Interviewer: An asparagine near the N-terminus of our target, a bacterial CHY-type domain-containing protein, touches both chains of an antibody Fv.

The target is: MIYGINTDKCGRCVHYHTKNDIAALECRRCQQFFACYQCHDQLRDHKFVPMPVKNTRPIQCGNCGYRLTVDQYQTYQCPQCGHEFNYKCSKHKNIYFEN

The starting Fv is: VH: EVQLVQSGAEVKKPGSSVKVSCKASGGTVRNSFISWVRQAPGQGLEWMGAIIFISGFTNYAQKFQGRVTITADESTSTAYMELSSLRSEDTAVYYCARSNVNSFYFDYWGQGTLVTVSS VL: NFMLTQPHSVSESPGKTVTISCTRSSGNIGVNFVQWYQQRPGSAPTTVIYEDSKRSSGVPDRFSGSIDSSSNSASLTISGLKTEDEADYYCQSFDNEAQAVVFGGGTKLTVL

How should we read its mutants?

Designer: Every structure and outcome here is computed, and no binding has been measured. That asparagine is N6. Target residues have no prefix, H: and L: mark the heavy and light chains, and numbering is sequential along each chain. Each mutant is made from, and compared with, the template, meaning the best design so far.

Interviewer: Take H:F57I, H:F104E and L:F33Y, where the rings rest on V14, N6 and K9 respectively.

Designer: The combination is predicted to impair binding, and no reliable pose emerges. Putting a charge beside N6 may be costly, but no mutation is isolated.

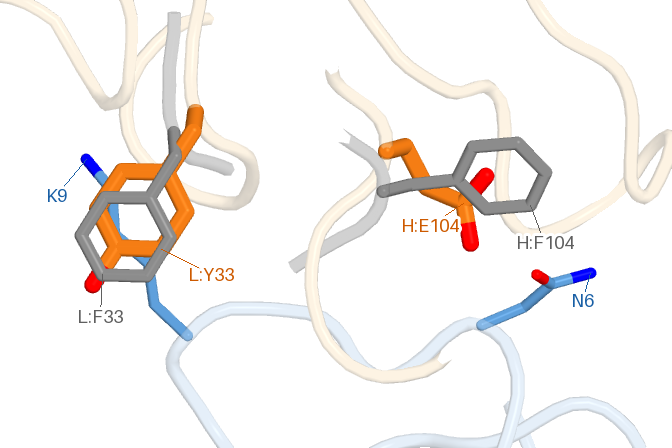
H:F104E and L:F33Y near N6 and K9, with old side chains gray, new ones orange and target residues blue. The close-ups each come from a single predicted structure, whose polar contacts are dashed; the text follows the consensus of the predictions, so the two can differ.

Interviewer: What about L:E97H, at a glutamate with no lasting target contact?

Designer: It is predicted to be neutral, probably because histidine finds no partner either. The template stays.

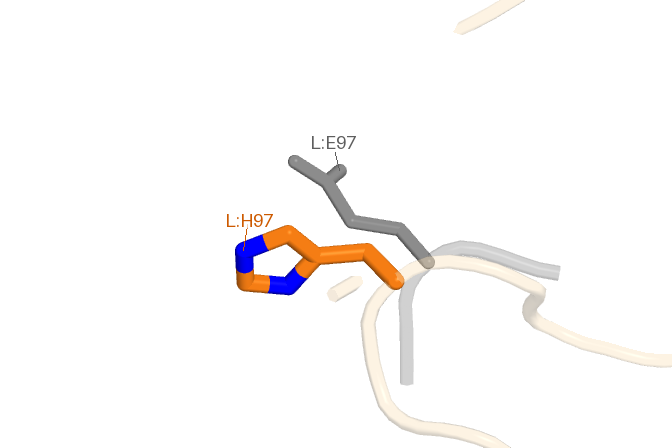
L:E97H, with no target residue close enough to draw.

Interviewer: Next come H:S55D, H:V101E, L:G30H and L:D52S. The serine meets Q42, the valine touches L43 and pairs backbones with N6, and both light-chain residues hold K9.

Designer: This mutant underperforms in silico and cannot be placed confidently. Removing the salt bridge from L:D52 to K9, or setting a charge against L43, could explain it.

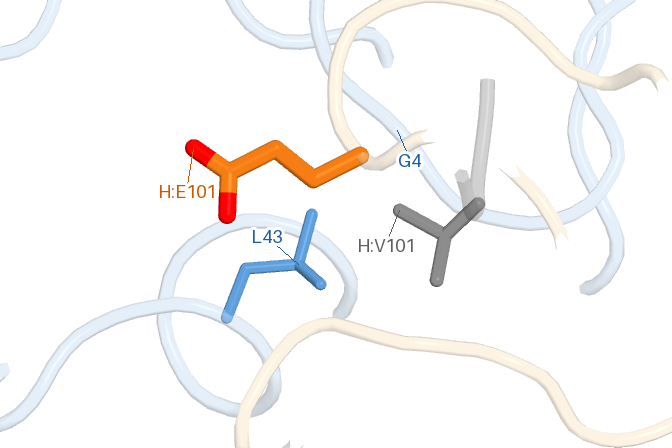
H:V101E laid onto the template's pose, beside G4 and L43.

Interviewer: And H:F33I, H:I52L and H:N59D? The first two positions cover I5, while N6 contacts the phenylalanine and grazes the asparagine.

Designer: A predicted loss, with an uncertain pose. The replacements around I5 remain hydrophobic, so shape may matter there.

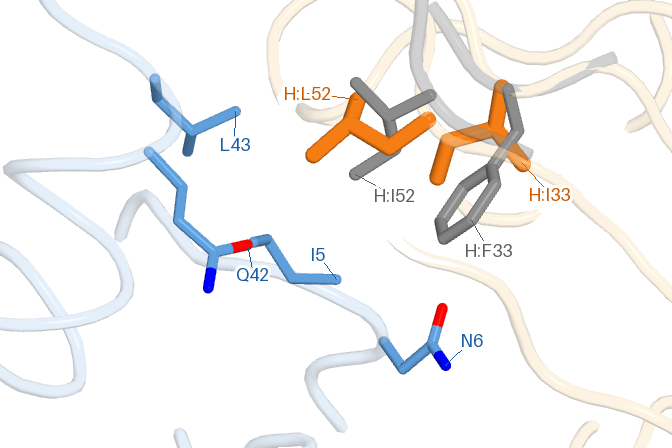
H:F33I and H:I52L laid onto the template's pose, near I5 and N6.

Interviewer: Consider H:N31W, H:F57M, L:N32W and L:E97H. The first three originals brush L43, lie on V14 and lie on D8, respectively.

Designer: Together they are predicted to be deleterious. No clear pose forms, perhaps because two tryptophans crowd the interface.

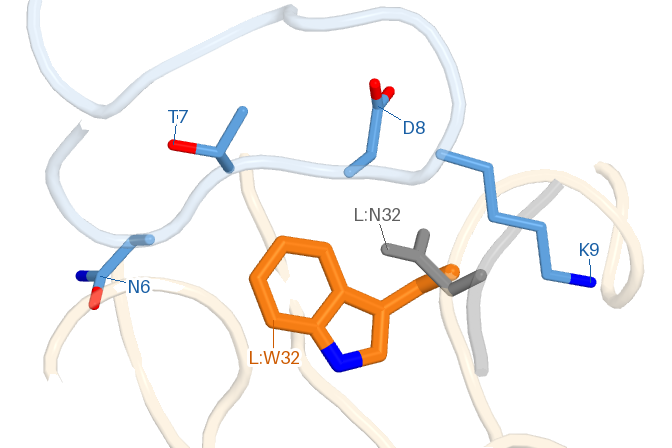
L:N32W beside N6, T7, D8 and K9.

Interviewer: What does H:I52A do alone, where isoleucine leans on I5?

Designer: It is predicted to be harmful, leaving the pose unresolved. Alanine is probably too short to maintain that hydrophobic contact.

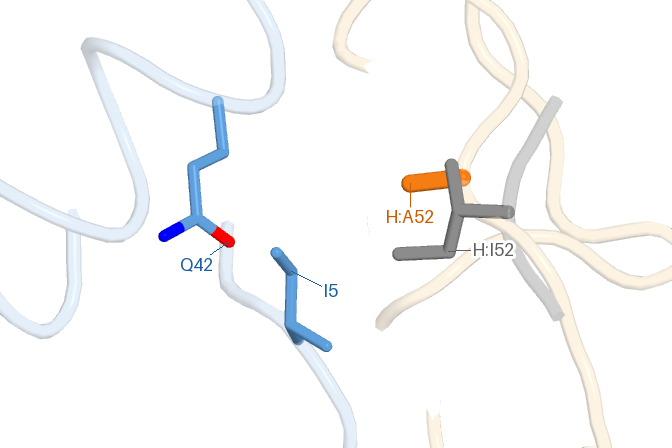
H:I52A near I5 and Q42.

Interviewer: How about H:V101T, at the CDR-H3 valine that meets L43 and the N6 backbone?

Designer: A large predicted gain, and it becomes the template. Threonine keeps both contacts, touches I5 and hydrogen-bonds to the G4 backbone. Neighboring H:N102 gains a bond to T7 but leaves M1. Threonine is shaped like valine, so it likely fits the same space while its hydroxyl satisfies a backbone group.

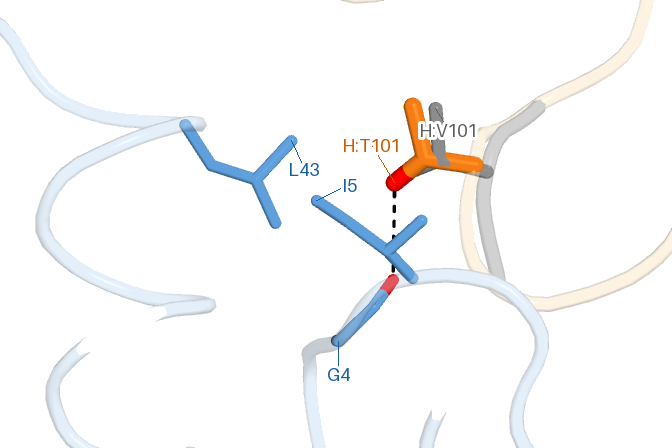
H:V101T among G4, I5 and L43.

Interviewer: Then H:I54G, H:S55F and H:T101V? The isoleucine skims Q42 through R44, the serine meets Q42, and the threonine makes that G4 bond.

Designer: They are predicted to impair binding severely, with no dependable pose. Giving up the threonine hydroxyl probably contributes, though the other mutations may too.

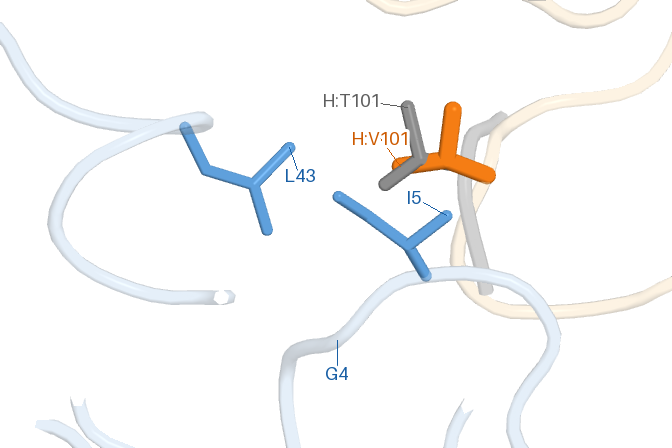
H:T101V among G4, I5 and L43.

Interviewer: H:N102D changes a residue that rests on Y3 and hydrogen-bonds with I2, G4 and T7. What happens?

Designer: It underperforms in silico. Only its backbone bond to T7 survives. Aspartate is similar in shape but charged, and its side chain cannot donate a hydrogen bond, which this stretch of target backbone seems to favor.

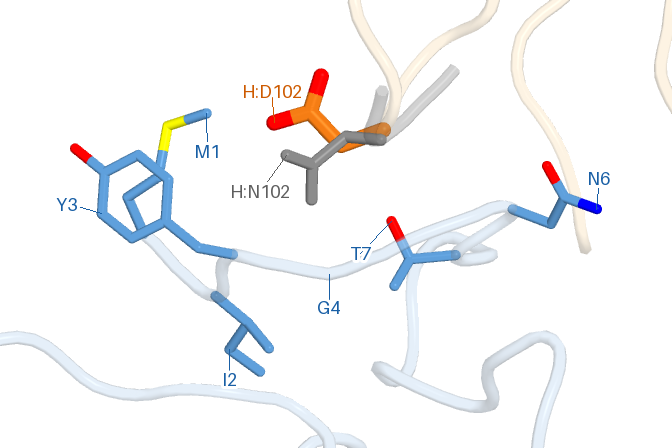
H:N102D near I2, Y3, G4 and T7.

Interviewer: What of H:N59D with H:F104Q? The asparagine hardly reaches N6, while the ring lies against it.

Designer: The pair is predicted to improve binding and is carried forward. Both new residues hydrogen-bond to N6, and H:N102 adds a backbone bond to it. Polar partners plausibly suit the N6 amide, though I cannot divide the credit. H:N59D also appears in an earlier loss, so its companions matter.

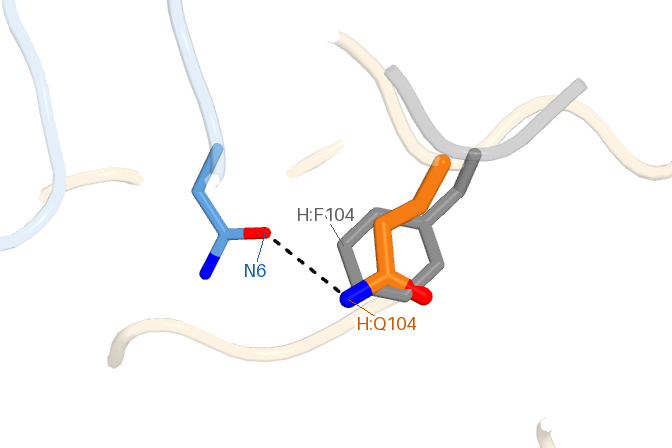
H:F104Q beside N6.

Interviewer: Now H:S32Y, H:I54L, H:S103T and L:F33Y. In order, the originals have no stable contact, touch L43 and R44, graze T7, and rest on K9.

Designer: This mutant outperforms the template in silico and replaces it. Those four positions keep the same contacts, so they do not explain the result. A new salt bridge from H:R30 to D45 suggests an indirect effect.

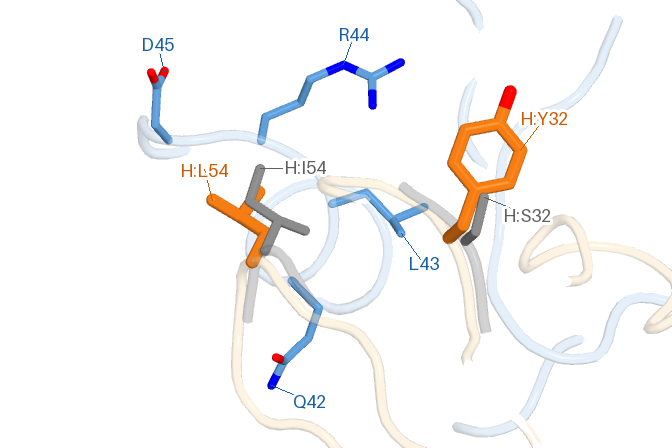
H:I54L and H:S32Y near Q42, L43, R44 and D45.

Interviewer: And H:R30Y, H:N102Y, L:V31R and L:Y33D? These involve that salt bridge, the CDR-H3 network from I2 to T7, and light-chain contacts with D8 and K9.

Designer: They are predicted to be strongly deleterious, and no trustworthy pose remains. Tyrosine may be too bulky at H:102, but any of the four could contribute.

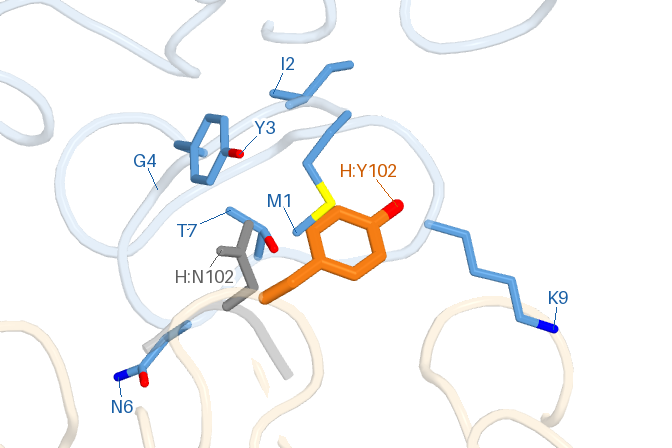
H:N102Y laid onto the template's pose, near I2, Y3, G4 and T7.

Interviewer: What if the only mutation is H:R30N, at the arginine paired with D45?

Designer: It is predicted to be harmless, though the template keeps arginine. The salt bridge disappears, as do the H:L54 contacts with L43 and R44, so this edge apparently contributes little.

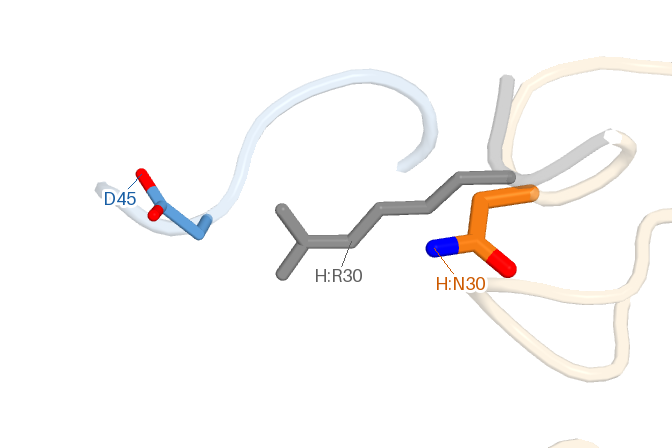
H:R30N beside D45.

Interviewer: Take H:L54A, H:S55I, H:N102G and L:F94G. The leucine touches L43 and R44, the serine bonds to Q42, the asparagine holds its network, and the ring meets N6.

Designer: The predicted loss is large, with no settled pose. Cutting back three side chains probably sacrifices packing and hydrogen bonds, and the glycines may loosen their loops.

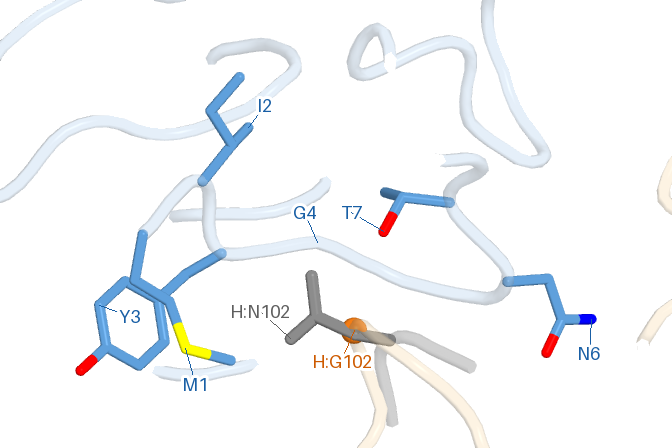
H:N102G near I2, Y3, G4, N6 and T7.

Interviewer: How does the reversion L:Y33F fare, at the ring against K9?

Designer: Predicted binding is about the same, and tyrosine stays. Phenylalanine also lies on K9, so the hydroxyl looks dispensable.

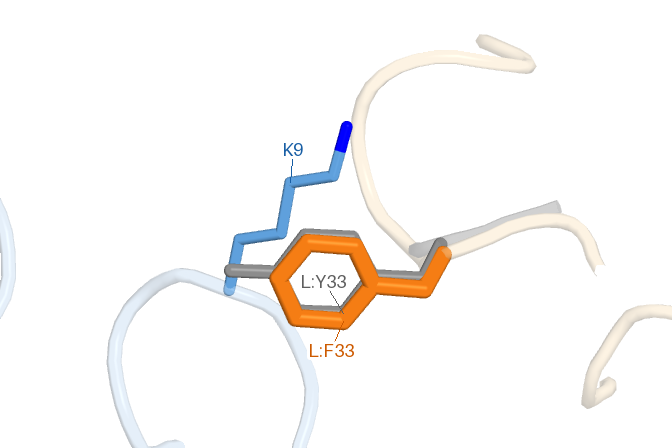
L:Y33F beside K9.

Interviewer: What about H:N100D, H:N102T and H:Y105L? Of these, only H:N102 steadily engages the target, at I2, Y3, G4, N6 and T7.

Designer: The set is predicted to be beneficial and becomes the template. H:T102 touches M1 and Y3, bonds to the G4 backbone through both its side chain and its backbone, and keeps a backbone bond to T7. H:Q104 switches from N6 to the T7 backbone. Like asparagine, threonine is a small, neutral donor, which may be why it fits, but the other mutations could help by shaping the loop.

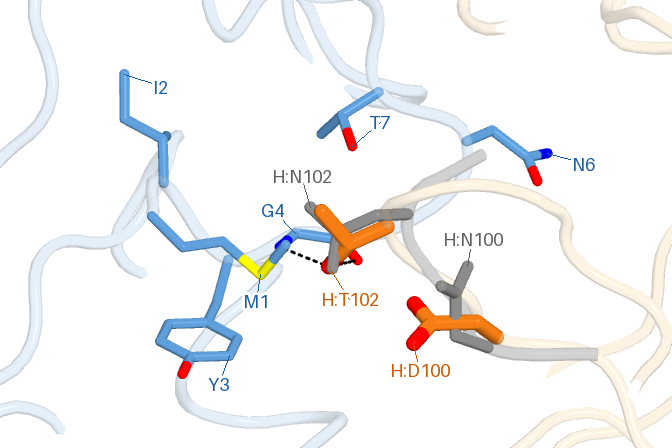
H:N102T and H:N100D near M1, Y3, G4 and T7.

Interviewer: And H:N31Q with H:S55Y? The asparagine brushes L43 and R44, and the serine sits against Q42.

Designer: The pair underperforms badly in silico. Glutamine contacts L43, tyrosine contacts D41 and Q42 and bonds to the D41 backbone, and L:N96 reaches D8. However, H:R30 loses D45, H:L54 loses R44 and H:F57 loses Q42. The bulky tyrosine may displace its neighbors, so new contacts need not mean a better fit.

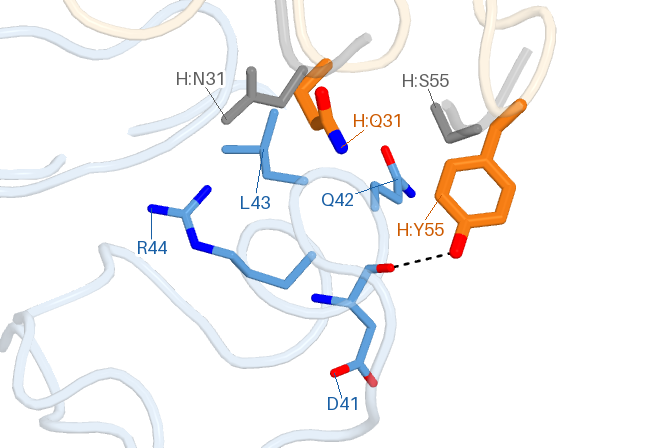
H:S55Y and H:N31Q near D41, Q42, L43 and R44.

Interviewer: Which design comes out best overall?

Designer: The template carrying H:S32Y, H:I54L, H:N59D, H:N100D, H:V101T, H:N102T, H:S103T, H:F104Q, H:Y105L and L:F33Y. It far outperforms the start in silico, with a confidently modelled interface.

Its sequence is: VH: EVQLVQSGAEVKKPGSSVKVSCKASGGTVRNYFISWVRQAPGQGLEWMGAIIFLSGFTDYAQKFQGRVTITADESTSTAYMELSSLRSEDTAVYYCARSDTTTQLFDYWGQGTLVTVSS VL: NFMLTQPHSVSESPGKTVTISCTRSSGNIGVNYVQWYQQRPGSAPTTVIYEDSKRSSGVPDRFSGSIDSSSNSASLTISGLKTEDEADYYCQSFDNEAQAVVFGGGTKLTVL

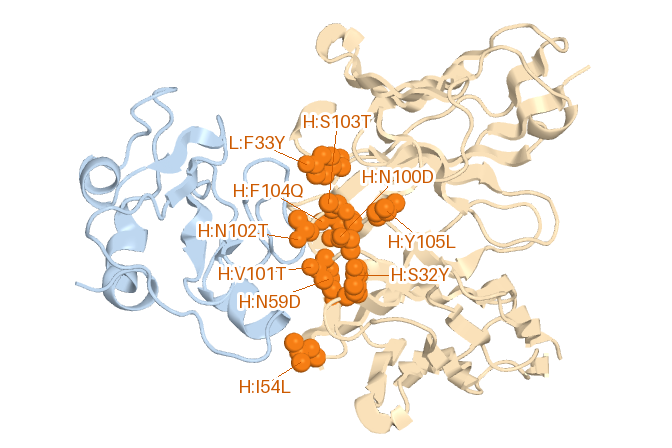
The final complex, with the target pale blue, the binder pale orange and mutated side chains as orange spheres.

Interviewer: So what does this target want from a binder?

Designer: The predictions favor small, neutral hydrogen-bond donors along its N-terminal backbone: most clearly threonine at H:101, with threonine or asparagine at H:102. They favor hydrophobic cover for I5 from H:I52 and probably H:F33, and the polar pair H:D59 and H:Q104 near N6 and T7. The light chain holds K9 through backbone bonds, L:D52 and either phenylalanine or tyrosine at L:33. The D45 salt bridge appears optional.

They argue against alanine at H:52 and aspartate at H:102. Less firmly, since the evidence comes from combined mutations, they disfavor charge at H:101, tyrosine or glycine at H:102, and side chains larger than serine at H:55.